# Mutating a nanobody against small ubiquitin-related modifier

The target is small ubiquitin-related modifier from Clupeocephala: MADEKPKEAVKTESNEHINLKVAGQDGSIVQFKIKRHTPLIKLMKAYCDRQGLAMRQIRFRFDGQPVNETDTPSQLEMEDEDTIDVFQQQTGGLI

The starting nanobody, numbered sequentially along its chain: EVQLVESGGGLVQPGGSLTLSCAASGSISSFEFMAWYRQAPGKKRELVAGIFRGGLPVYADSVKGRFTISRDNAKNSVYLQMNSLRAEDTAVYYCAVTEDLLSDDYHWGQGTLVTVSS

Structure prediction before any mutation:
Amino acid sequence: MADEKPKEAVKTESNEHINLKVAGQDGSIVQFKIKRHTPLIKLMKAYCDRQGLAMRQIRFRFDGQPVNETDTPSQLEMEDEDTIDVFQQQTGGLI
Amino acid sequence: EVQLVESGGGLVQPGGSLTLSCAASGSISSFEFMAWYRQAPGKKRELVAGIFRGGLPVYADSVKGRFTISRDNAKNSVYLQMNSLRAEDTAVYYCAVTEDLLSDDYHWGQGTLVTVSS
């Protein structure tokens, strides 16, 4: 059965990199390719640098949950082409 | 090639403090990310703390509130202040830096051993 995709539960041992999408509230999408063990805070910093944003101005969430500073794609069980959502921080705050 | 030399490791009692230092052979202002990783026997190397070029620090949850990363550009050095040490902090601590934020091509130091034991 080719019903699908392998469950990926066998761990992605075949591929160190994963493609992730960062979705802004304006509908924009920026794609990144990172290793599954790379801390997501580095991706978020790269996103902010590319968009001209400060980290404290926005928040990042995956499946509605905040992304913590040292979370990795492997720890959050992300799969290829998963999306991280970006939300604007309305007033001062720290990430 | 940049060279990194860690120092400050040693034996300390639980609840004690240590300051780790990492001296670079050149200016640290060009690195996008500077970090301390640690590796305990039988475990994978894990990120403990990092600091971006702009000064923003990041910490593993297990060390938040106890460890502080900092940098001193005049001395081309990165520091890790470790307070309230616990037995589970025992590990070899490595300094690592990279010029490319999304690359895992770090320049690594040789490591300094921290042992927390009664």
């Amino acid at each position: 059965m080719a019903d699908e995709k392998p469950k990926e539960a066998v761990k992605t041992e075949s591929n160190e990199h994963i493609n992730l999408k960062v979705a802004g509230q304006d509908g924009s999408i920026v794609q990144f390719k990172i290793k599954r063990h790379t801390p997501l805070i580095k991706l978020m910093k790269a996103y902010c640098d590319r968009q001209g944003l400060a980290m404290r101005q926005i928040r990042f969430r995956f499946d509605g949950q905040p992304v913590n500073e040292t979370d990795t794609p492997s720890q959050l069980e992300m799969e290829d082409e998963d999306t991280i959502d970006v939300f604007q921080q309305q007033t001062g705050g720290l990430i | 090639e940049v060279q990194l030399v860690e120092s400050g490791g040693g034996l300390v009692q639980p609840g004690g403090s240590l300051t780790l230092s990492c001296a670079a052979s050149g200016s640290i202002s060009s690195f996008e990310f500077m970090a301390w990783y640690r590796q305990a026997p039988g475990k994978k190397r894990e990120l403990v703390a990092g600091i971006f070029r702009g000064g923003l620090p990041v910490y593993a949850d297990s060390v938040k509130g106890r460890f502080t990363i900092s940098r001193d550009n005049a001395k081309n050095s990165v520091y890790l202040q470790m307070n309230s040490l616990r037995a589970e902090d025992t590990a070899v601590y490595y300094c690592a830096v990279t010029e490319d934020l999304l690359s895992d091509d770090y320049h690594w130091g040789q490591g300094t051993l921290v042992t927390v034991s009664s």

Every structure and outcome here is computed, and none comes from a binding measurement.

## V58I/L101R/D104N

The binder's Val58, in CDR2, touches target Ile41 and Glu69. In CDR3, Leu101 lies against target Lys45 and Ala46, while Asp104 forms a salt bridge with target Lys42. Would this mutant bind more weakly or more strongly than the starting design?

Prediction: Much more weakly. No reliable pose emerges. Adding a positive charge and removing a negative one near lysines is plausibly unfavorable, but no single mutation can be blamed.

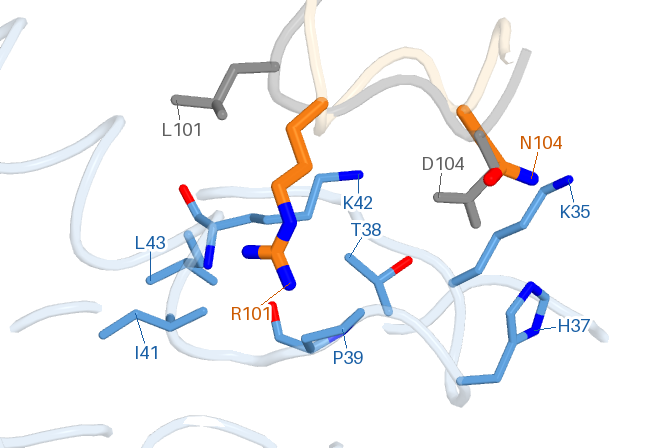
L101R/D104N laid onto the earlier pose, with old side chains gray, new ones orange and target residues, including Lys35, Thr38 and Lys42, blue. The close-ups each come from a single predicted structure, whose polar contacts are dashed; the text follows the consensus of the predictions, so the two can differ.

## F33Y/Y59R

The binder's Phe33, in CDR1, rests on target Lys42, and its Tyr59, in CDR2, makes a backbone hydrogen bond with target Glu69. Should we expect binding to stay intact or change?

Prediction: It changes for the worse. The mutant cannot be placed with confidence, so contacts offer no explanation. The starting design stays.

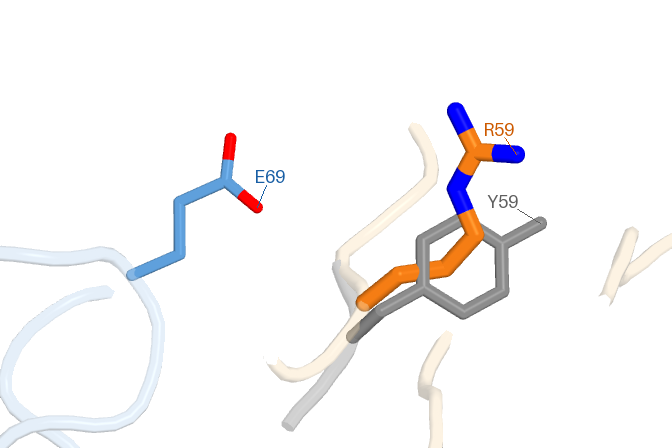
Y59R beside target Glu69.

## V58A

The binder's Val58 sits against target Ile41, on a helix, and Glu69, in a loop. With alanine there, would the binder hold on more firmly?

Prediction: Yes, more firmly, and this becomes the best design so far. Ala58 keeps both partners. The contacts do not explain the gain, though a smaller side chain may let CDR2 settle more comfortably.

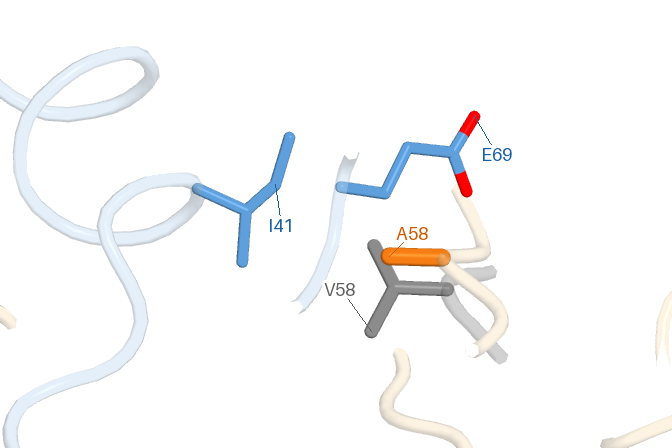
V58A with target Ile41 and Glu69.

## F52V/T98D

The binder's Phe52, in CDR2, covers target Ile41, Lys42 and Lys45, while its Thr98, in CDR3, only grazes that Lys42. Does this mutant show enhanced affinity over the best design so far?

Prediction: Yes, enhanced, and both mutations are carried forward. Val52 meets target Ile41, Lys45 and Met55, and Asp98 forms a salt bridge with target Lys42. The binder's Tyr59 and Lys64 lose their links to target Glu69. The new charge pair, the smaller hydrophobic residue or both may outweigh those losses.

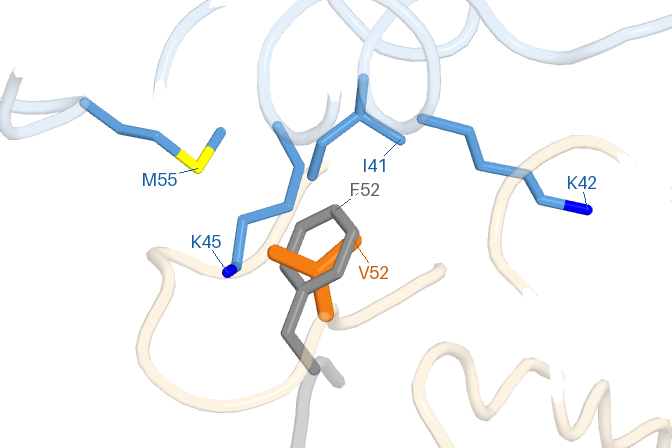
F52V among target Ile41, Lys42, Lys45 and Met55.

## A58T/L101W

The binder's Ala58 touches target Ile41 and Glu69, and its Leu101 lies along the target helix at Lys42, Lys45 and Ala46. What is the verdict: tighter, looser or the same?

Prediction: Far looser, with no dependable pose. Both side chains grow, so crowding at either site could be responsible.

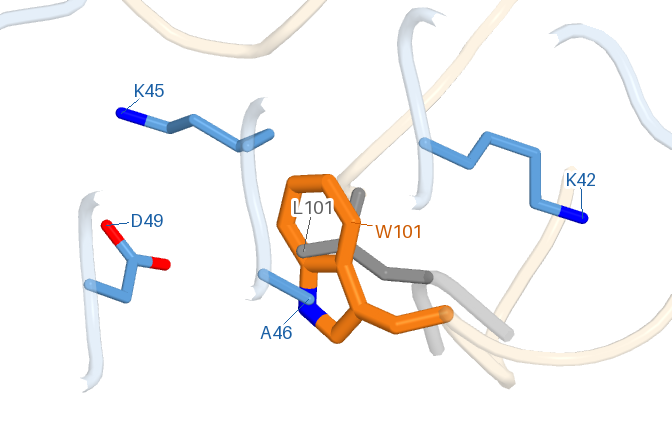
L101W near target Lys42, Lys45, Ala46 and Asp49.

## V52F/A58V

The binder's Val52 contacts target Ile41, Lys45 and Met55, and its Ala58 contacts target Ile41 and Glu69. What does restoring the original residues do to binding?

Prediction: Decline. Phe52 trades target Met55 for Lys42, Val58 keeps the same partners, and binder Asp61 loses its hydrogen bond to target Asn68. Since Asp98 remains, the smaller pair appears to help in its own right, and it stays.

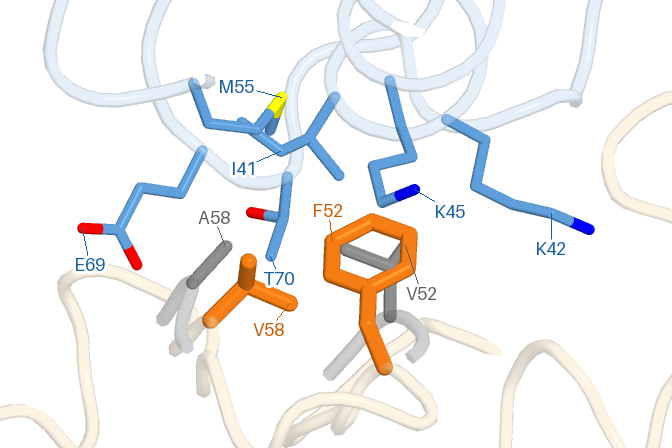
V52F/A58V with target Ile41, Lys42, Lys45, Met55 and Glu69.

## G50I/V52L

In CDR2, Gly50 scarcely reaches target Ile41, while Val52 rests on target Ile41, Lys45 and Met55. Would this mutant bind more weakly or more strongly than the best design so far?

Prediction: Much more weakly. Ile50 gains contact with target Pro39 and Ile41, but Leu52 misses target Met55, and binder Asp104 loses its salt bridge to target Lys42. Extra bulk in CDR2 may shift the binder enough to disturb CDR3.

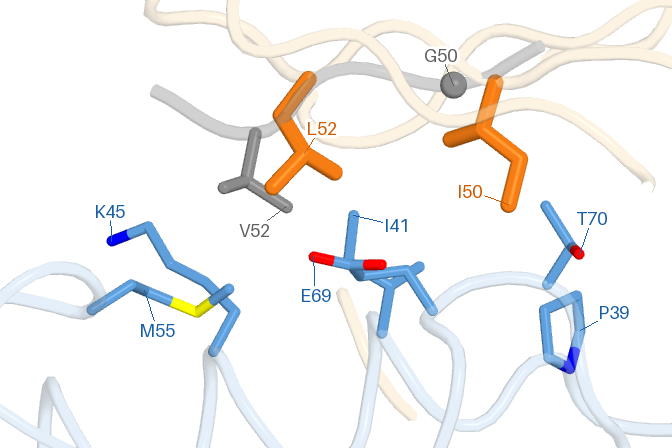
G50I/V52L with target Pro39, Ile41, Lys45 and Met55.

## P57T

The binder's Pro57, in CDR2, only brushes target Ile41. Should we expect threonine to leave binding intact or change it?

Prediction: It changes greatly, for the worse. Thr57 makes equally little contact, but binder Val52 parts from target Met55. Proline restricts the backbone, so it may hold the loop in a shape that positions its neighbors.

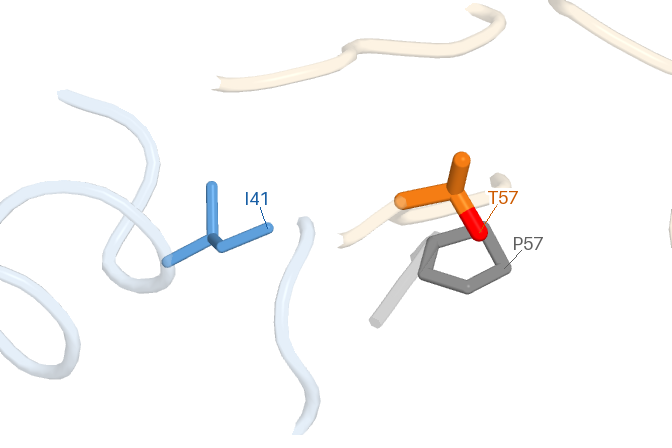
P57T beside target Ile41.

## L101Y

The binder's Leu101 lies against target Lys42, Lys45 and Ala46, with a backbone hydrogen bond to that Lys42. With tyrosine there, would the binder hold on more firmly?

Prediction: No, far less firmly. Tyr101 keeps the backbone bond and adds a hydrogen bond to target Asp49, but loses packing against target Lys42 and Ala46. The large ring probably fits this helix too poorly for a new polar contact to compensate.

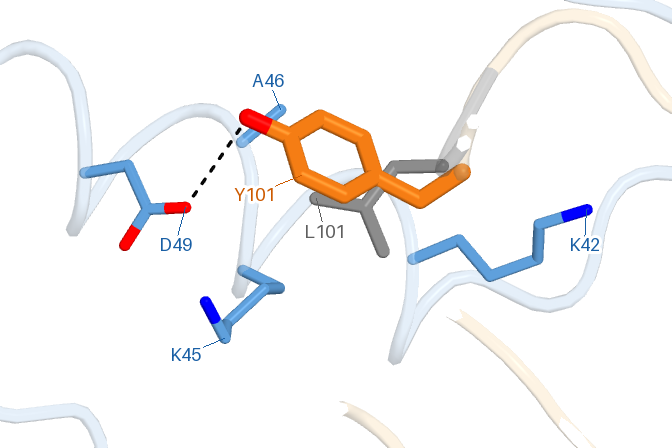
L101Y with target Lys42, Lys45, Ala46 and Asp49.

## F33D/V52E/L101E

The binder's Phe33 touches target Lys42, its Val52 meets target Ile41, Lys45 and Met55, and its Leu101 covers target Lys42, Lys45 and Ala46. Does making all three acidic enhance affinity?

Prediction: No, it is sharply diminished, and no trustworthy pose is found. Lysines have long hydrocarbon stems as well as charged tips, so this patch likely needs nonpolar cover that carboxylates cannot supply.

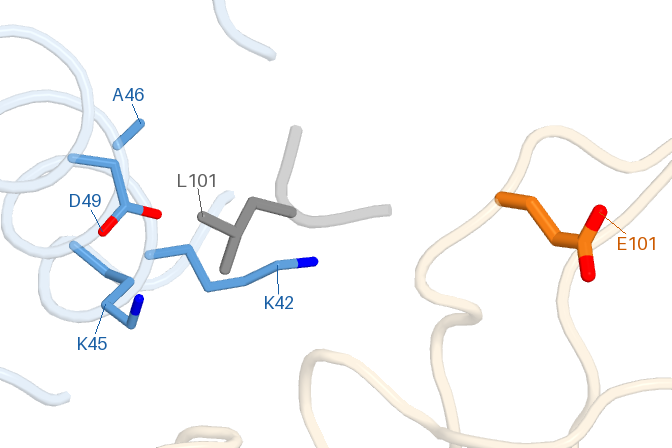
L101E laid onto the earlier pose, near target Lys42, Lys45, Ala46 and Asp49.

## D104F

The binder's Asp104 touches target Lys35, hydrogen-bonds to target Thr38 and pairs with the charge of target Lys42. Is binding with phenylalanine tighter, looser or the same?

Prediction: About the same, and Asp104 is retained. Phe104 spreads over target Lys35, His37, Thr38 and Pro39. Target Lys42 loses that salt bridge and its hydrogen bonds with binder Leu101 and Tyr106, but gains one with binder Ser103. New packing seems to offset the polar losses.

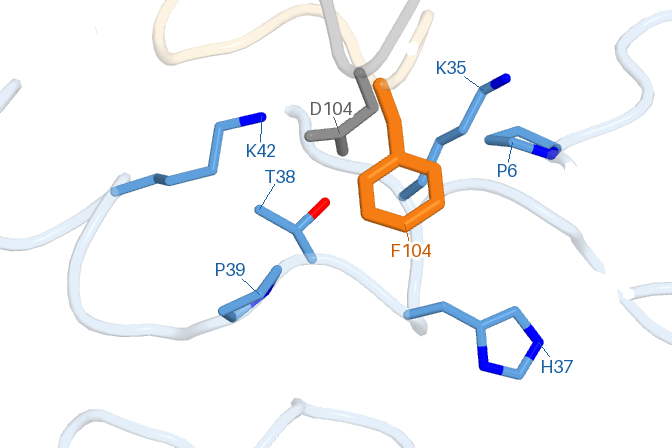
D104F with target Lys35, His37, Thr38, Pro39 and Lys42.

## L101W

Here tryptophan alone replaces the binder's Leu101, which rests on target Lys42, Lys45 and Ala46. What verdict describes the effect on binding?

Prediction: Decline, and a large one. Trp101 keeps the backbone hydrogen bond but packs only against target Lys45, and binder Tyr106 loses its bond to target Lys42. Binder Asp105 gains a salt bridge to target Lys35, apparently too little to compensate. Like tyrosine, tryptophan seems too bulky here.

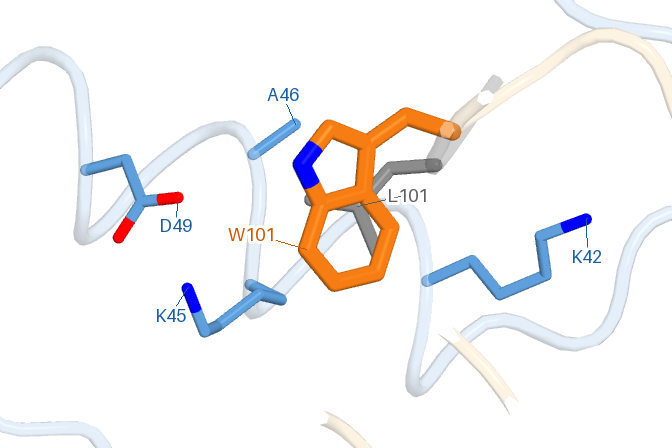
L101W against target Lys42, Lys45, Ala46 and Asp49.

## G55F/Y59W/Y106F

In CDR2, Gly55 grazes target Met55, and Tyr59 now makes backbone hydrogen bonds with target Asn68 and Thr70. In CDR3, Tyr106 hydrogen-bonds to target Lys42. Would this mutant bind more weakly or more strongly?

Prediction: Much more weakly, with no reliable placement. Phe106 lacks the hydroxyl for bonding to lysine, and the larger residues may distort CDR2, but their effects cannot be separated.

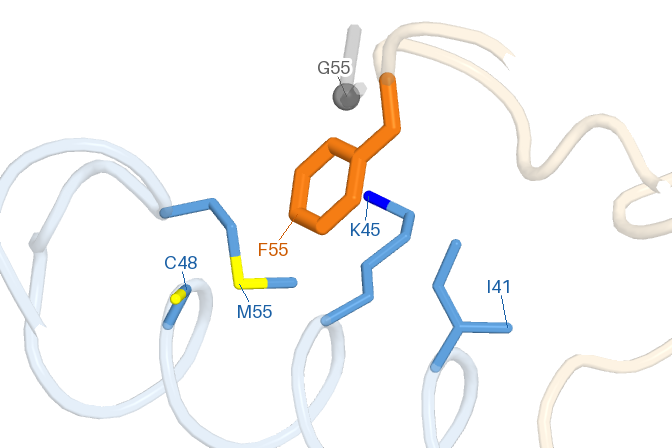
G55F near target Ile41, Lys45, Cys48 and Met55.

## L56W/Y59K/L101H

The binder's Leu56, in CDR2, leans on target Arg56. Its Tyr59 bonds with target Asn68 and Thr70, and its Leu101 covers target Lys42, Lys45 and Ala46. Should we expect binding to stay intact or change?

Prediction: It stays roughly intact, and the mutant is not adopted. His101 keeps only the backbone bond to target Lys42, and Lys59 makes little contact. Trp56, however, reaches target Ile41, Met55 and Arg56 and hydrogen-bonds to target Glu69, while binder Glu32 gains a salt bridge to target Lys45. Gains and losses may cancel.

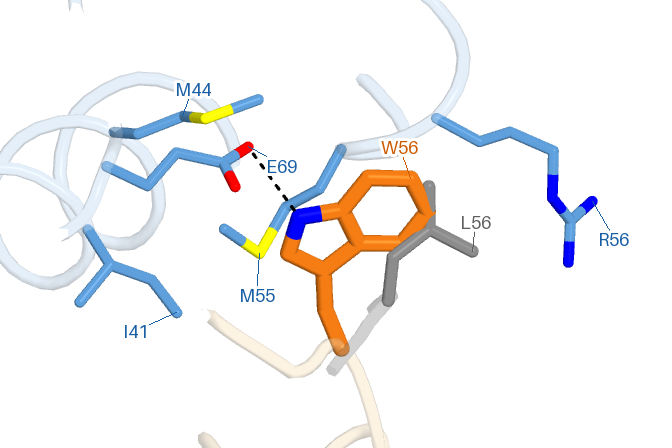
L56W among target Ile41, Met55, Arg56 and Glu69.

## L101M

The binder's Leu101 sets a branched side chain against target Lys42, Lys45 and Ala46. With unbranched methionine, would the binder hold on more firmly?

Prediction: No, less firmly. Met101 keeps the backbone bond and touches both lysines, but misses target Ala46. Both residues are hydrophobic, which suggests that shape also matters here.

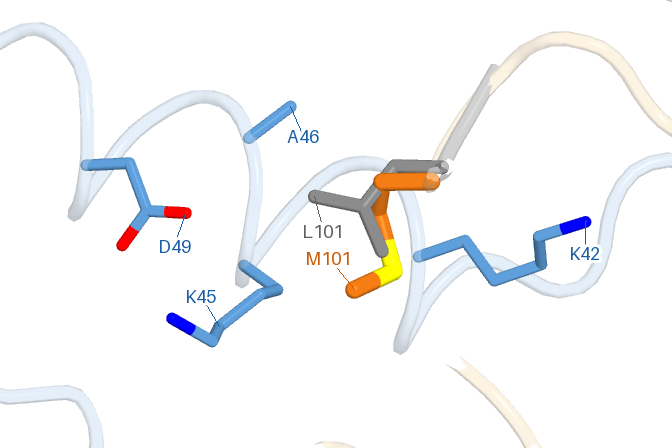
L101M with target Lys42, Lys45, Ala46 and Asp49.

## M34L/L56V/D100E

The binder's Leu56 contacts target Arg56, while its Met34, in CDR1, and Asp100, in CDR3, have no lasting target contact. Does this mutant show enhanced affinity?

Prediction: Yes, enhanced, and all three mutations are carried forward. Val56 only brushes target Ile41, and Leu34 and Glu100 still lack steady partners. Elsewhere, binder Phe33 gains contact with target Pro39, and binder Val52 with target Lys42. The benefit may come indirectly from loop positioning, and no one mutation can take the credit.

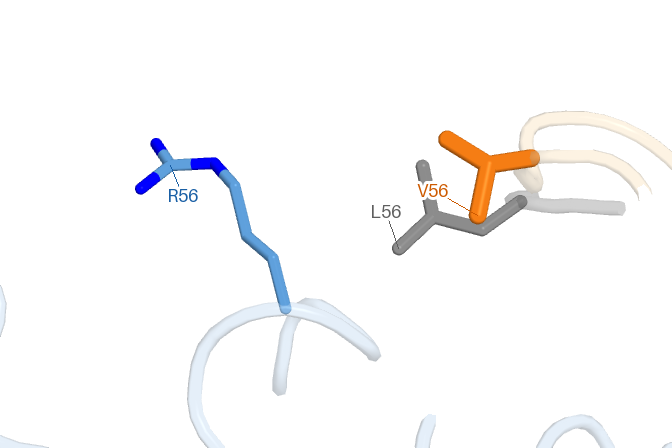
L56V near target Arg56.

## V52F/A58V/L101I

The binder's Val52 now touches target Ile41, Lys42, Lys45 and Met55. Its Ala58 meets target Ile41 and Glu69, and its Leu101 covers target Lys42, Lys45 and Ala46. Is binding with these mutations tighter, looser or the same?

Prediction: Looser. All three positions keep their partners. Links to target Glu69 return, but binder Phe33 leaves target Pro39, and binder Asp61 loses its bond to target Asn68. The larger Phe52 and Val58 may again fit less well, so Ile101 cannot be judged separately.

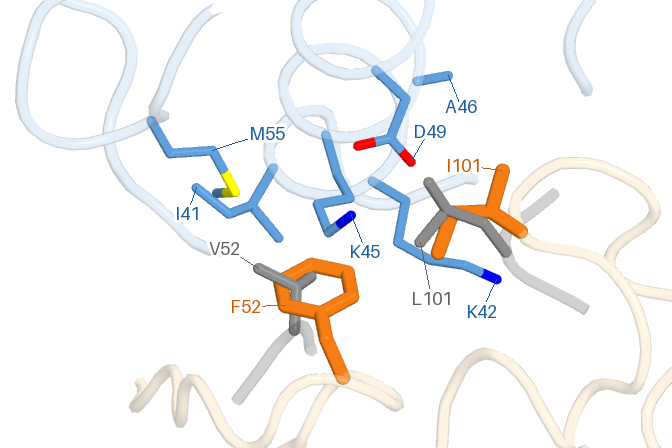
V52F/L101I with target Ile41, Lys42, Lys45, Ala46 and Met55.

## L101V

The binder's Leu101 lies on target Lys42, Lys45 and Ala46 and makes a backbone hydrogen bond with that Lys42. What effect does valine have on binding?

Prediction: None, or nearly so, and Leu101 stays. Val101 loses the hydrogen bond but still packs against all three residues. A compact, branched hydrophobic side chain may matter more here than that bond.

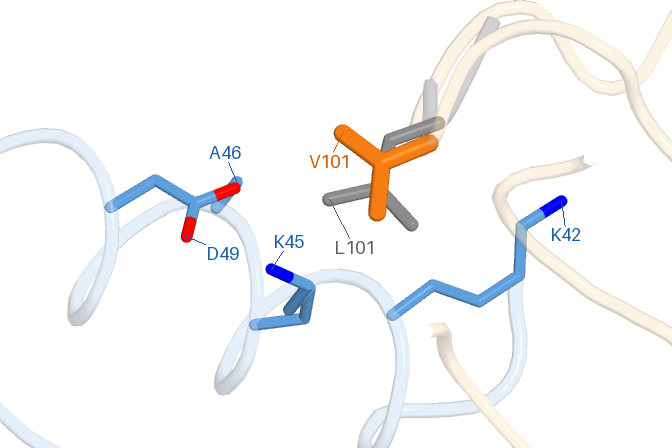
L101V with target Lys42, Lys45, Ala46 and Asp49.

## The resulting design: M34L/F52V/L56V/V58A/T98D/D100E

The best design overall is: EVQLVESGGGLVQPGGSLTLSCAASGSISSFEFLAWYRQAPGKKRELVAGIVRGGVPAYADSVKGRFTISRDNAKNSVYLQMNSLRAEDTAVYYCAVDEELLSDDYHWGQGTLVTVSS

It is predicted to bind far better than the starting nanobody, with moderate confidence in the modelled interface.

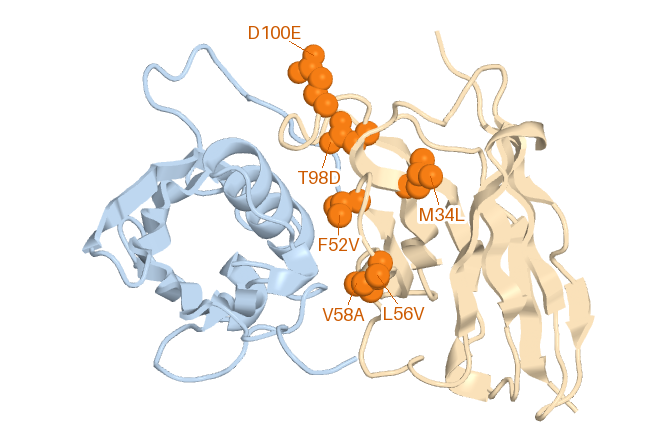
The whole final complex, with the target pale blue, the binder pale orange and side chains that differ from the start as orange spheres.

## What this target wants from a binder

The predictions favor a binder that covers the target helix at Ile41, Lys42, Lys45 and Ala46 with modestly sized hydrophobic residues. In the nanobody, that means Val52 together with Ala58, and leucine or valine at position 101. Binder Phe33, Leu47 and Leu102 extend the nonpolar cover, while Pro57 probably supports the shape of CDR2.

They also favor polar partners around the charged tip of target Lys42, supplied by binder Asp98, Asp104 and Tyr106. Position 104 allows an alternative, since phenylalanine packing on the nearby target loop does about as well.

The predictions disfavor tyrosine, tryptophan and, less severely, methionine at binder position 101. They also weigh against replacing Pro57 with threonine, enlarging position 52 together with 50 or 58, and turning the hydrophobic contacts acidic all at once. A new contact seems to improve predicted binding only when it outweighs what it disturbs elsewhere.